Nanobody edits at a helical site on a sigma-54 factor interaction domain protein

The target, a sigma-54 factor interaction domain-containing protein from Bacteroidota (possibly one domain of it): MNDRKEDIPDRIQTFLEDISNIYKAKKKTIQKEAIELLQKHSWTGNIRELRNVVERLVIMSESTITPEDVKKYL

The starting binder, a nanobody: EVQLLESGGGEVQPGGSLRLSCAASGFTFSDVFMHWYRQAPGKQREWVSTIDTQGIIFYAESVKGRFTISRDNAKNTLYLQMSSLRAEDTAVYYCARLDYGGRITMVWGQGTLVTVKP

Here is the predicted structure of the unmutated complex.
């Protein structure tokens, strides 16, 4: 994976939008502090790892992904 | 090519049990989340359960305590053990996974019908 930490927030939003559309009629959102936790995480450079975490978060949240959700499932 | 084939559906009485299976091929089964969805006649598909790559399990509130999802990565097979079945559980049950090639999409099996008769 050739992505930099600065690209992570945009990637999270793209995954969130696409996955949320597939699972539910309503779009799910993510709080900025939750994005910050994901951005600080030491990713192995594997985009699949990030996609798996976002998928887990979408399944678990009601409508908004919180920093508490990230702490549970990261 | 990705293939998902559900089996194990049938007719049961209320309170009965069924075990659904989903045979998977064409991908590395252990690397992806696996899902069960269901669609009752005239309704939208609804999420039932998910098991992730680490074995963490999630259920819709309507099935918690009655359904158990599991996976056997050595056999590339996903399972749904259903118990205490109710009329509202009548639906076509689909196994599914997300496909991350290009645009993210859901890949579905053909479905297996579960009918709970009064």
């Amino acid at each position: 994976m050739n992505d930099r930490k600065e690209d992570i927030p945009d990637r999270i939003q793209t995954f969130l939008e696409d996955i949320s559309n597939i699972y539910k009629a309503k779009k799910k959102t993510i709080q900025k502090e939750a994005i910050e936790l994901l951005q600080k995480h030491s990713w192995t450079g594997n985009i699949r790892e990030l996609r798996n975490v976002v998928e887990r978060l979408v399944i678990m949240s009601e409508s908004t992904i919180t920093p508490e959700d990230v702490k549970k499932y990261l | 090519e990705v293939q998902l084939l559900e089996s194990g559906g049938g007719e049961v009485q209320p309170g009965g049990s069924l075990r659904l299976s989903c045979a998977a091929s064409g991908f590395t089964f252990s690397d992806v989340f696996m899902h069960w969805y269901r669609q009752a006649p005239g309704k939208q598909r609804e999420w039932v359960s998910t098991i992730d790559t680490q074995g963490i399990i999630f259920y819709a509130e309507s099935v918690k305590g009655r359904f158990t999802i599991s996976r056997d990565n050595a056999k590339n097979t996903l399972y749904l053990q259903m118990s205490s079945l109710r009329a509202e559980d009548t639906a076509v049950y689909y196994c599914a996974r997300l496909d991350y090639g290009g645009r993210i999409t859901m890949v579905w099996g053909q479905g297996t019908l579960v009918t709970v008769k009064p």

The site was helical, combining hydrophobic target residues (I19, I22, Y23, I59, M60) with charged and polar ones (D18, R51, N52, E55, R56). The starting nanobody met it with all three CDR loops and some framework residues. Numbering runs sequentially along each chain and follows no antibody scheme.

Every structure and outcome here was computed, with a model's score of the interface standing in for experiment. Each mutant was made by editing the incumbent, the best binder design so far, and was compared with it.

1. F33R and M106Y edited two loops. In CDR1, F33 had packed against target N52, E55, R56 and I59; in CDR3, M106 had rested on target I22 and Y23. Predicted affinity fell, and the starting design stayed. The model could not place the mutant reliably, and either edit could have disturbed the packing.

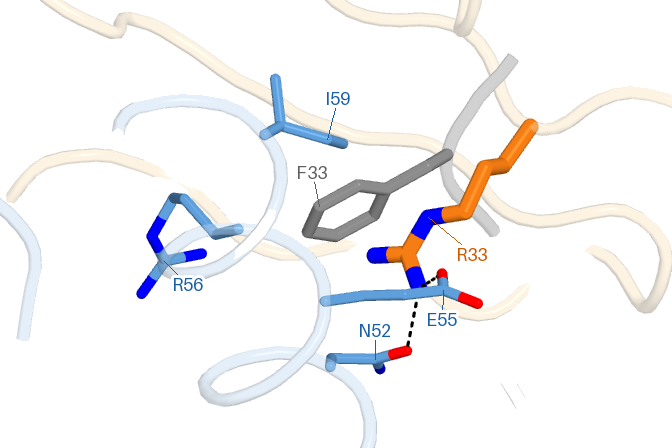
F33R beside target N52, E55, R56 and I59, with the old side chain in gray, the new one in orange and target residues in blue. Each close-up shows one of several predicted models, with close polar atoms joined by dashes; some don't hold up in repeat predictions, and the text doesn't count them.

2. T53Y replaced a CDR2 threonine that had grazed target N52 and R56. The mutant was inferior by the score and was dropped. No dependable binding geometry emerged, perhaps because a tyrosine ring needed more room than this position offered.

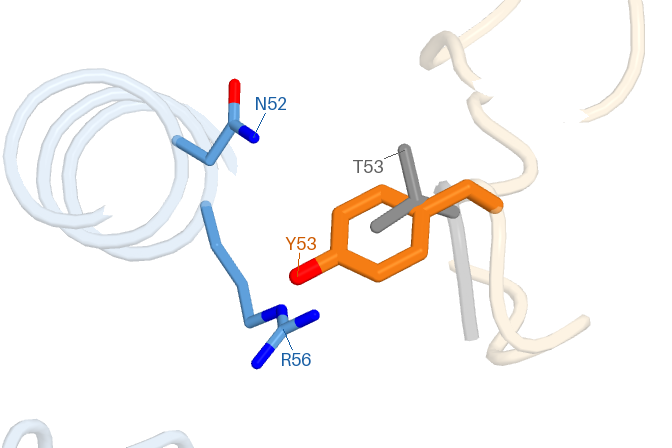
T53Y near target N52 and R56.

3. I57L, L98V and M106W came together. I57 in CDR2 had no lasting target contact; in CDR3, L98 had touched target I19, I22 and E55, and M106 target I22 and Y23. Predicted affinity rose sharply, and this mutant became the incumbent. L57 stayed clear of the target, and V98 kept only target I22. W106 retained both packing partners and added a hydrogen bond to the target's I22 backbone. Binder Y100 gained packing on target E55, while binder H35, Y37 and W47 lost contacts. An indole offers both a broad face and a hydrogen bond donor, a plausible advantage, but no edit was tested alone.

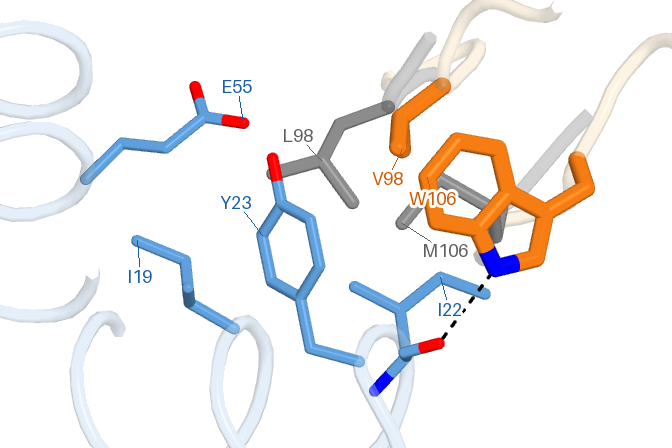
L98V and M106W with target I19, I22, Y23 and E55.

4. T105K put lysine where a CDR3 threonine had brushed target I22. Predicted affinity was essentially unchanged, so the incumbent stood. K105 also only brushed that residue, and binder V98 gained packing on target Y23. Position 105 was probably peripheral enough to tolerate a charge.

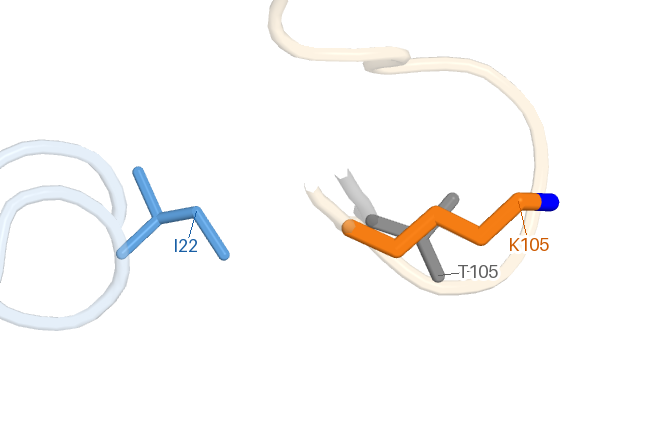
T105K next to target I22.

5. F33K exchanged the ring lying across target N52, E55, R56 and I59 for a flexible, positive chain. The edit was expected to reduce affinity greatly and was discarded. The mutant's placement was uncertain. Lysine might have paired with target E55, but likely could not replace the ring's flat packing surface.

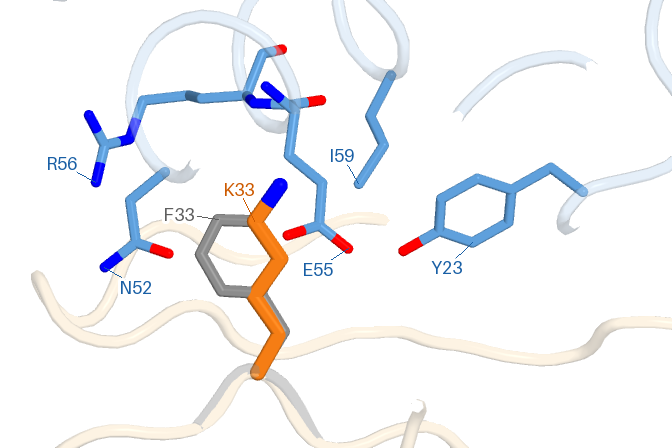
F33K overlaid on the earlier design's pose, with target Y23, N52, E55, R56 and I59.

6. F33R, now on its own, replaced the same ring over target N52, E55, R56 and I59. By the model, this mutant was far less likely to bind, and F33 stayed. No convincing complex formed. Arginine has a flat end, but its charge may have been unwelcome beside target R56 and the hydrophobic I59.

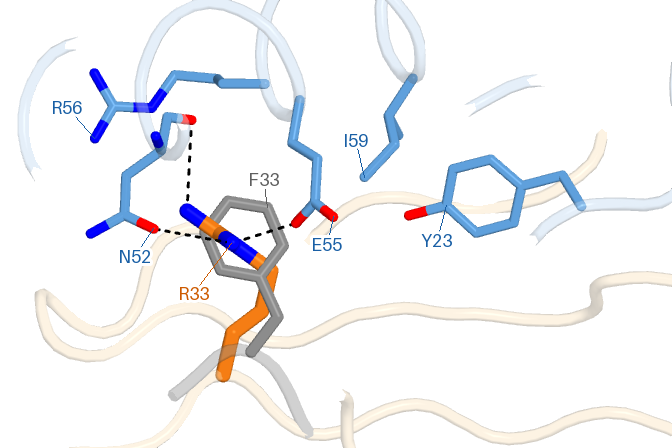
F33R among target Y23, N52, E55, R56 and I59.

7. Q54E and V98K introduced opposite charges. Q54 in CDR2 had lightly touched target R56, and V98 had packed against target I22. Predicted affinity fell steeply, and neither edit was kept. The new contacts could not be established. Burying lysine beside a hydrophobic patch was a possible cost, although the glutamate may also have mattered.

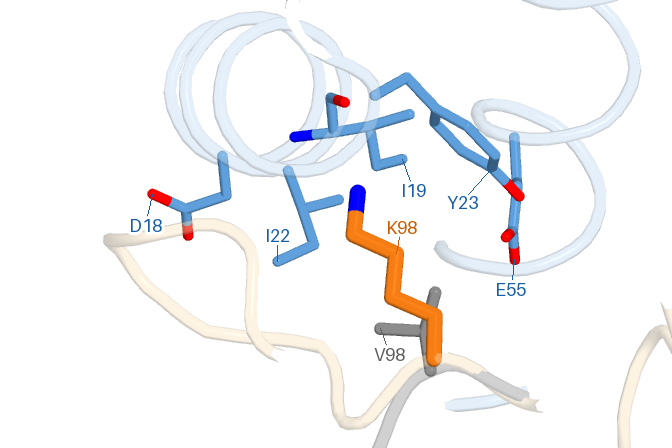
V98K overlaid on the earlier design's pose, with target D18, I19, I22, Y23 and E55.

8. D31L, F33Y and Y100S altered CDR1 and CDR3. D31 had formed a salt bridge with target R48, and F33 had covered target N52, E55, R56 and I59. Y100 had packed against target I19, R51 and E55, hydrogen bonding to the last. The mutant was far inferior by the score and was set aside. It had no reliable placement, and the loss of a charge, the added hydroxyl and the loss of a ring could not be weighed separately.

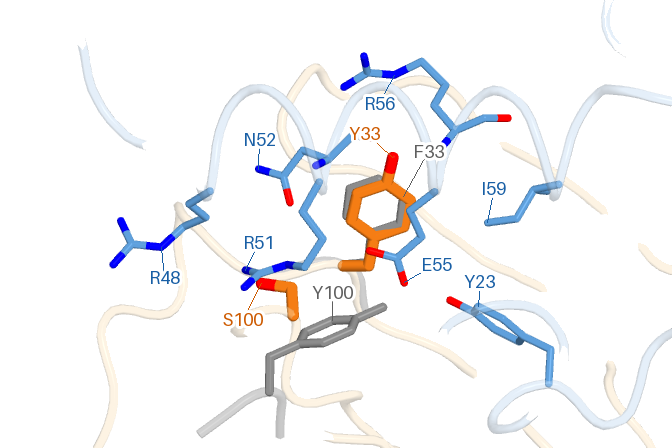
F33Y and Y100S overlaid on the earlier design's pose, with target residues including R51, N52, E55, R56 and I59.

9. T50Y enlarged a CDR2 residue that had just reached target I59. This was predicted to weaken binding severely, so threonine remained. The model settled on no clear arrangement, and crowding by the much larger ring was a reasonable guess at the cause.

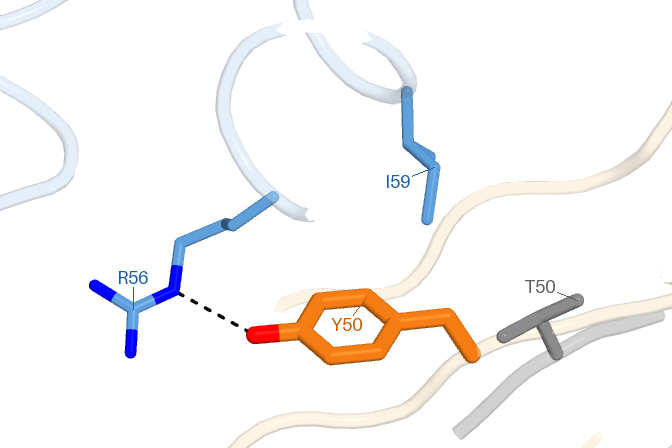
T50Y near target R56 and I59.

10. F29I was paired with T105K. F29 in CDR1 had made no persistent target contact, and T105 had skimmed target I22. The pair was expected to enhance affinity and gave the new incumbent. Neither position changed its contacts, but binder I56 gained packing on target R56, and binder D31 lost its salt bridge to target R48. Since T105K alone had been neutral, F29I or the combination was probably responsible, perhaps through a shift in CDR1. The contacts offered no clear explanation.

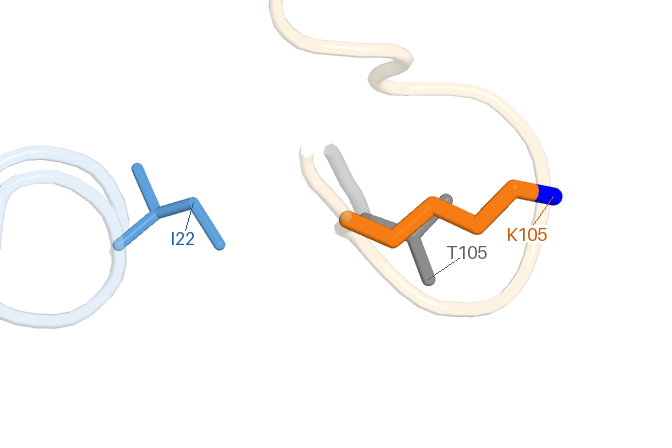
T105K with target I22.

11. D52E and Y100K changed two polar contacts. D52 in CDR2 had formed a salt bridge with target R56; Y100 had lain against target I19, R51 and E55, with a hydrogen bond to E55. A large fall in predicted affinity left the incumbent in place. The mutant's geometry was unresolved. The longer acid may have misaligned the bridge, or lysine may have been repelled by target R51.

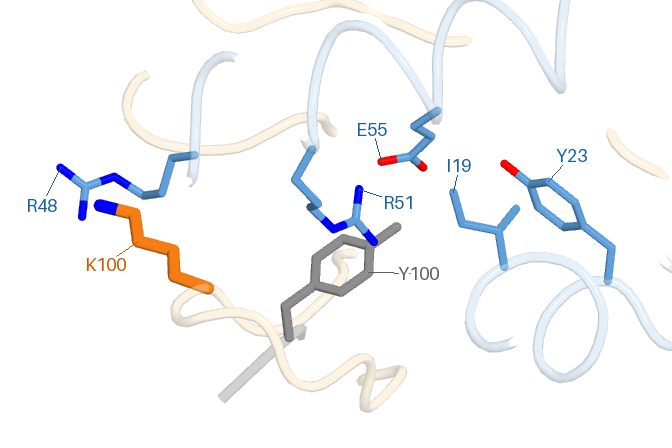
Y100K among target I19, Y23, R48, R51 and E55.

12. F58A removed a CDR2 ring that had leaned on target I59 and M60. The mutant was superior by the score and took over as incumbent. A58 scarcely reached those residues, and binder Y100 lost its packing on target I19. Lost contacts did not explain the gain; possibly the smaller side chain let the loop sit more comfortably.

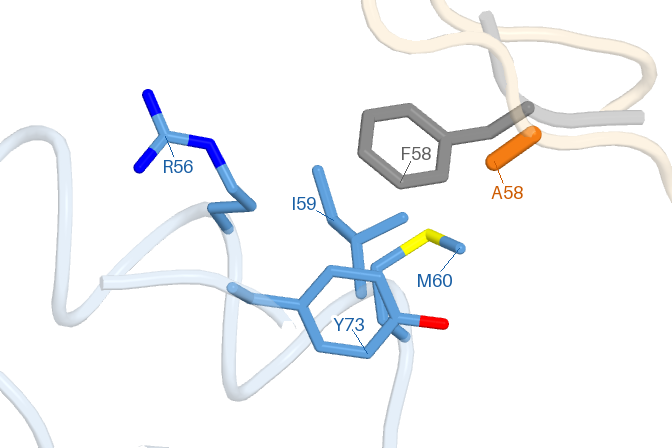
F58A beside target R56, I59, M60 and Y73.

13. D52N neutralized the aspartate that had paired with target R56. Predicted affinity fell heavily, and the edit was rejected. No trustworthy complex was obtained. Because asparagine is nearly the same size as aspartate, the result pointed to the negative charge as the important feature.

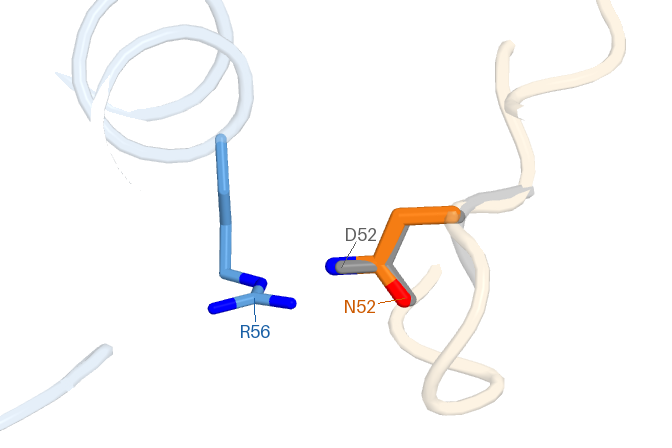
D52N overlaid on the earlier design's pose, with target R56.

14. F33E and D52T replaced the ring on target N52, E55, R56 and I59, along with the acid bridging to R56. The model rated the mutant much less likely to bind, and the incumbent held. Its contacts were indeterminate. An acid at position 33 apparently could not make up for removing both the ring and the original charge.

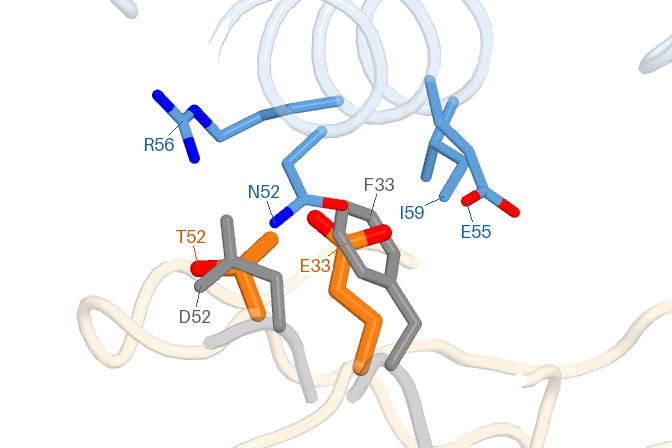
F33E and D52T with target N52, E55, R56 and I59.

15. F33P, Y100F and W106M edited three aromatics. F33 had covered target N52, E55, R56 and I59. Y100 had packed against target R51 and E55, and W106 against target I22 and Y23, each making a hydrogen bond. The edits were predicted to weaken binding greatly, and none was kept. The binder could not be positioned with confidence. Proline may have distorted CDR1, while the other edits removed side chain hydrogen bond donors.

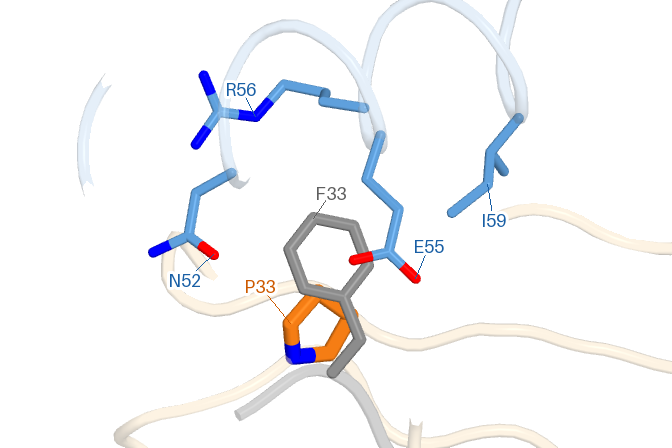
F33P beside target N52, E55, R56 and I59.

16. F33L, Y100F and W106M changed the same three aromatics, starting from the same contacts. By the score this mutant was far inferior, and it was dropped. L33 kept target N52, E55 and R56 but missed I59. F100 packed against target I19 and R51 and made a backbone hydrogen bond to R51, but lost E55. M106 packed as tryptophan had, without the hydrogen bond. Binder H35 gained a hydrogen bond to target E55 and packing on I59, seemingly too little to offset the combined losses.

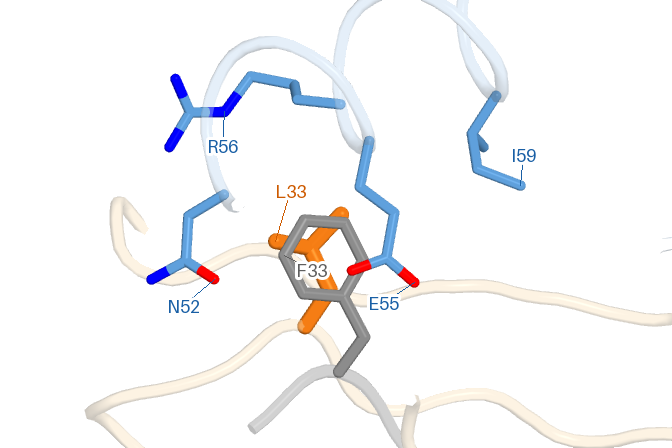
F33L against target N52, E55, R56 and I59.

17. Y100H replaced the tyrosine that had lain on target R51 and E55 and hydrogen bonded to the latter. It was expected to reduce affinity sharply, so Y100 stayed. H100 packed against target R51 and hydrogen bonded to it, but no longer engaged E55. Tyrosine's longer reach to that glutamate was probably what mattered.

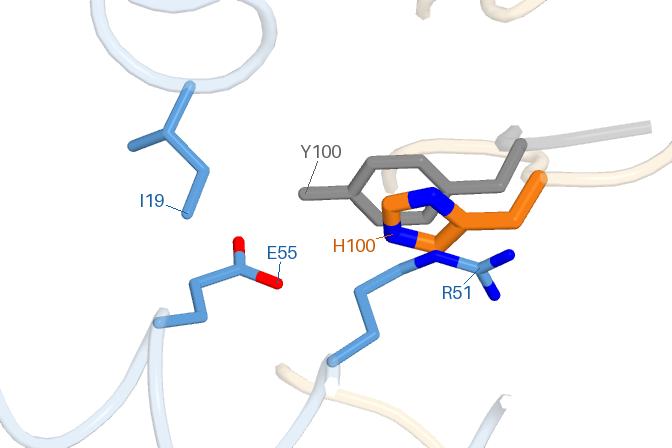
Y100H with target I19, R51 and E55.

18. L57I and A58F restored two starting residues. L57 had grazed target M60, and A58 target I59 and M60. Predicted affinity fell, and the incumbent was retained. I57 had no stable target contact, F58 again packed against target I59 and M60, and binder Y100 regained target I19. This agreed with mutant 12 in suggesting that the ring carried a cost despite its contacts, although L57I may have contributed.

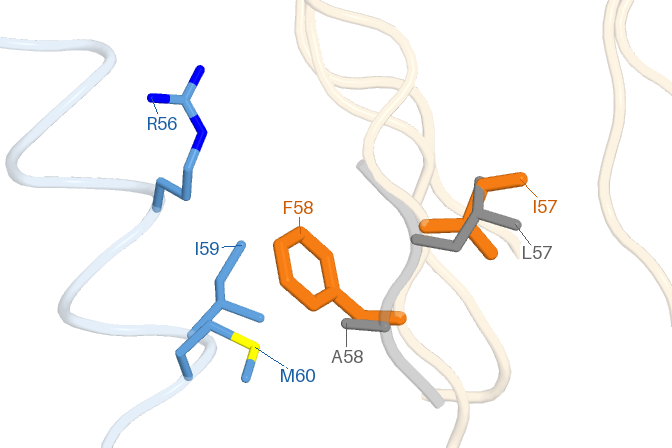
A58F and L57I near target R56, I59 and M60.

The best design overall was mutant 12, carrying F29I, I57L, F58A, L98V, T105K and M106W. Its interface was modelled with confidence, and its predicted affinity was far above that of the start.

Its sequence: EVQLLESGGGEVQPGGSLRLSCAASGFTISDVFMHWYRQAPGKQREWVSTIDTQGILAYAESVKGRFTISRDNAKNTLYLQMSSLRAEDTAVYYCARVDYGGRIKWVWGQGTLVTVKP

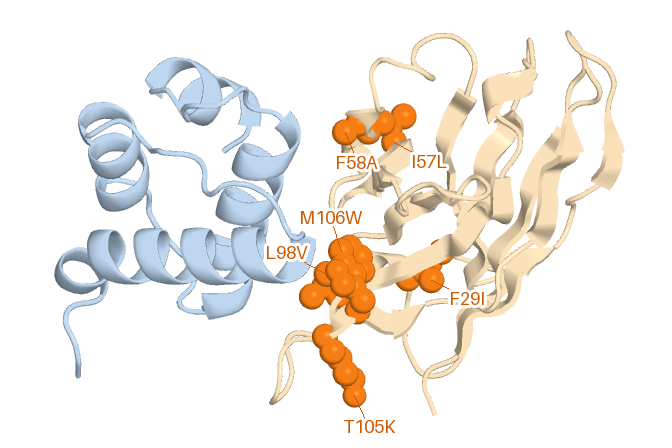
The whole final complex, with the target in pale blue, the binder in pale orange and side chains that differ from the start as orange spheres.

For this target, the predictions favored three binder anchors: a phenyl ring at 33 across target N52, E55, R56 and I59, an aspartate at 52 paired with target R56, and a tyrosine at 100 reaching target E55. Binder Q54 and I56 also surrounded target R56. Around target I22, the favored design placed hydrophobic V98, I104 and W106, with the tryptophan bonding to the backbone and joining binder H35 against target Y23, though the separate value of each was untested.

The predictions also preferred small side chains near target I59, threonine at binder position 50 and alanine at 58. They argued against positive charge at 33, loss of the acid at 52, histidine at 100, and bulky rings at 50, 53 or 58.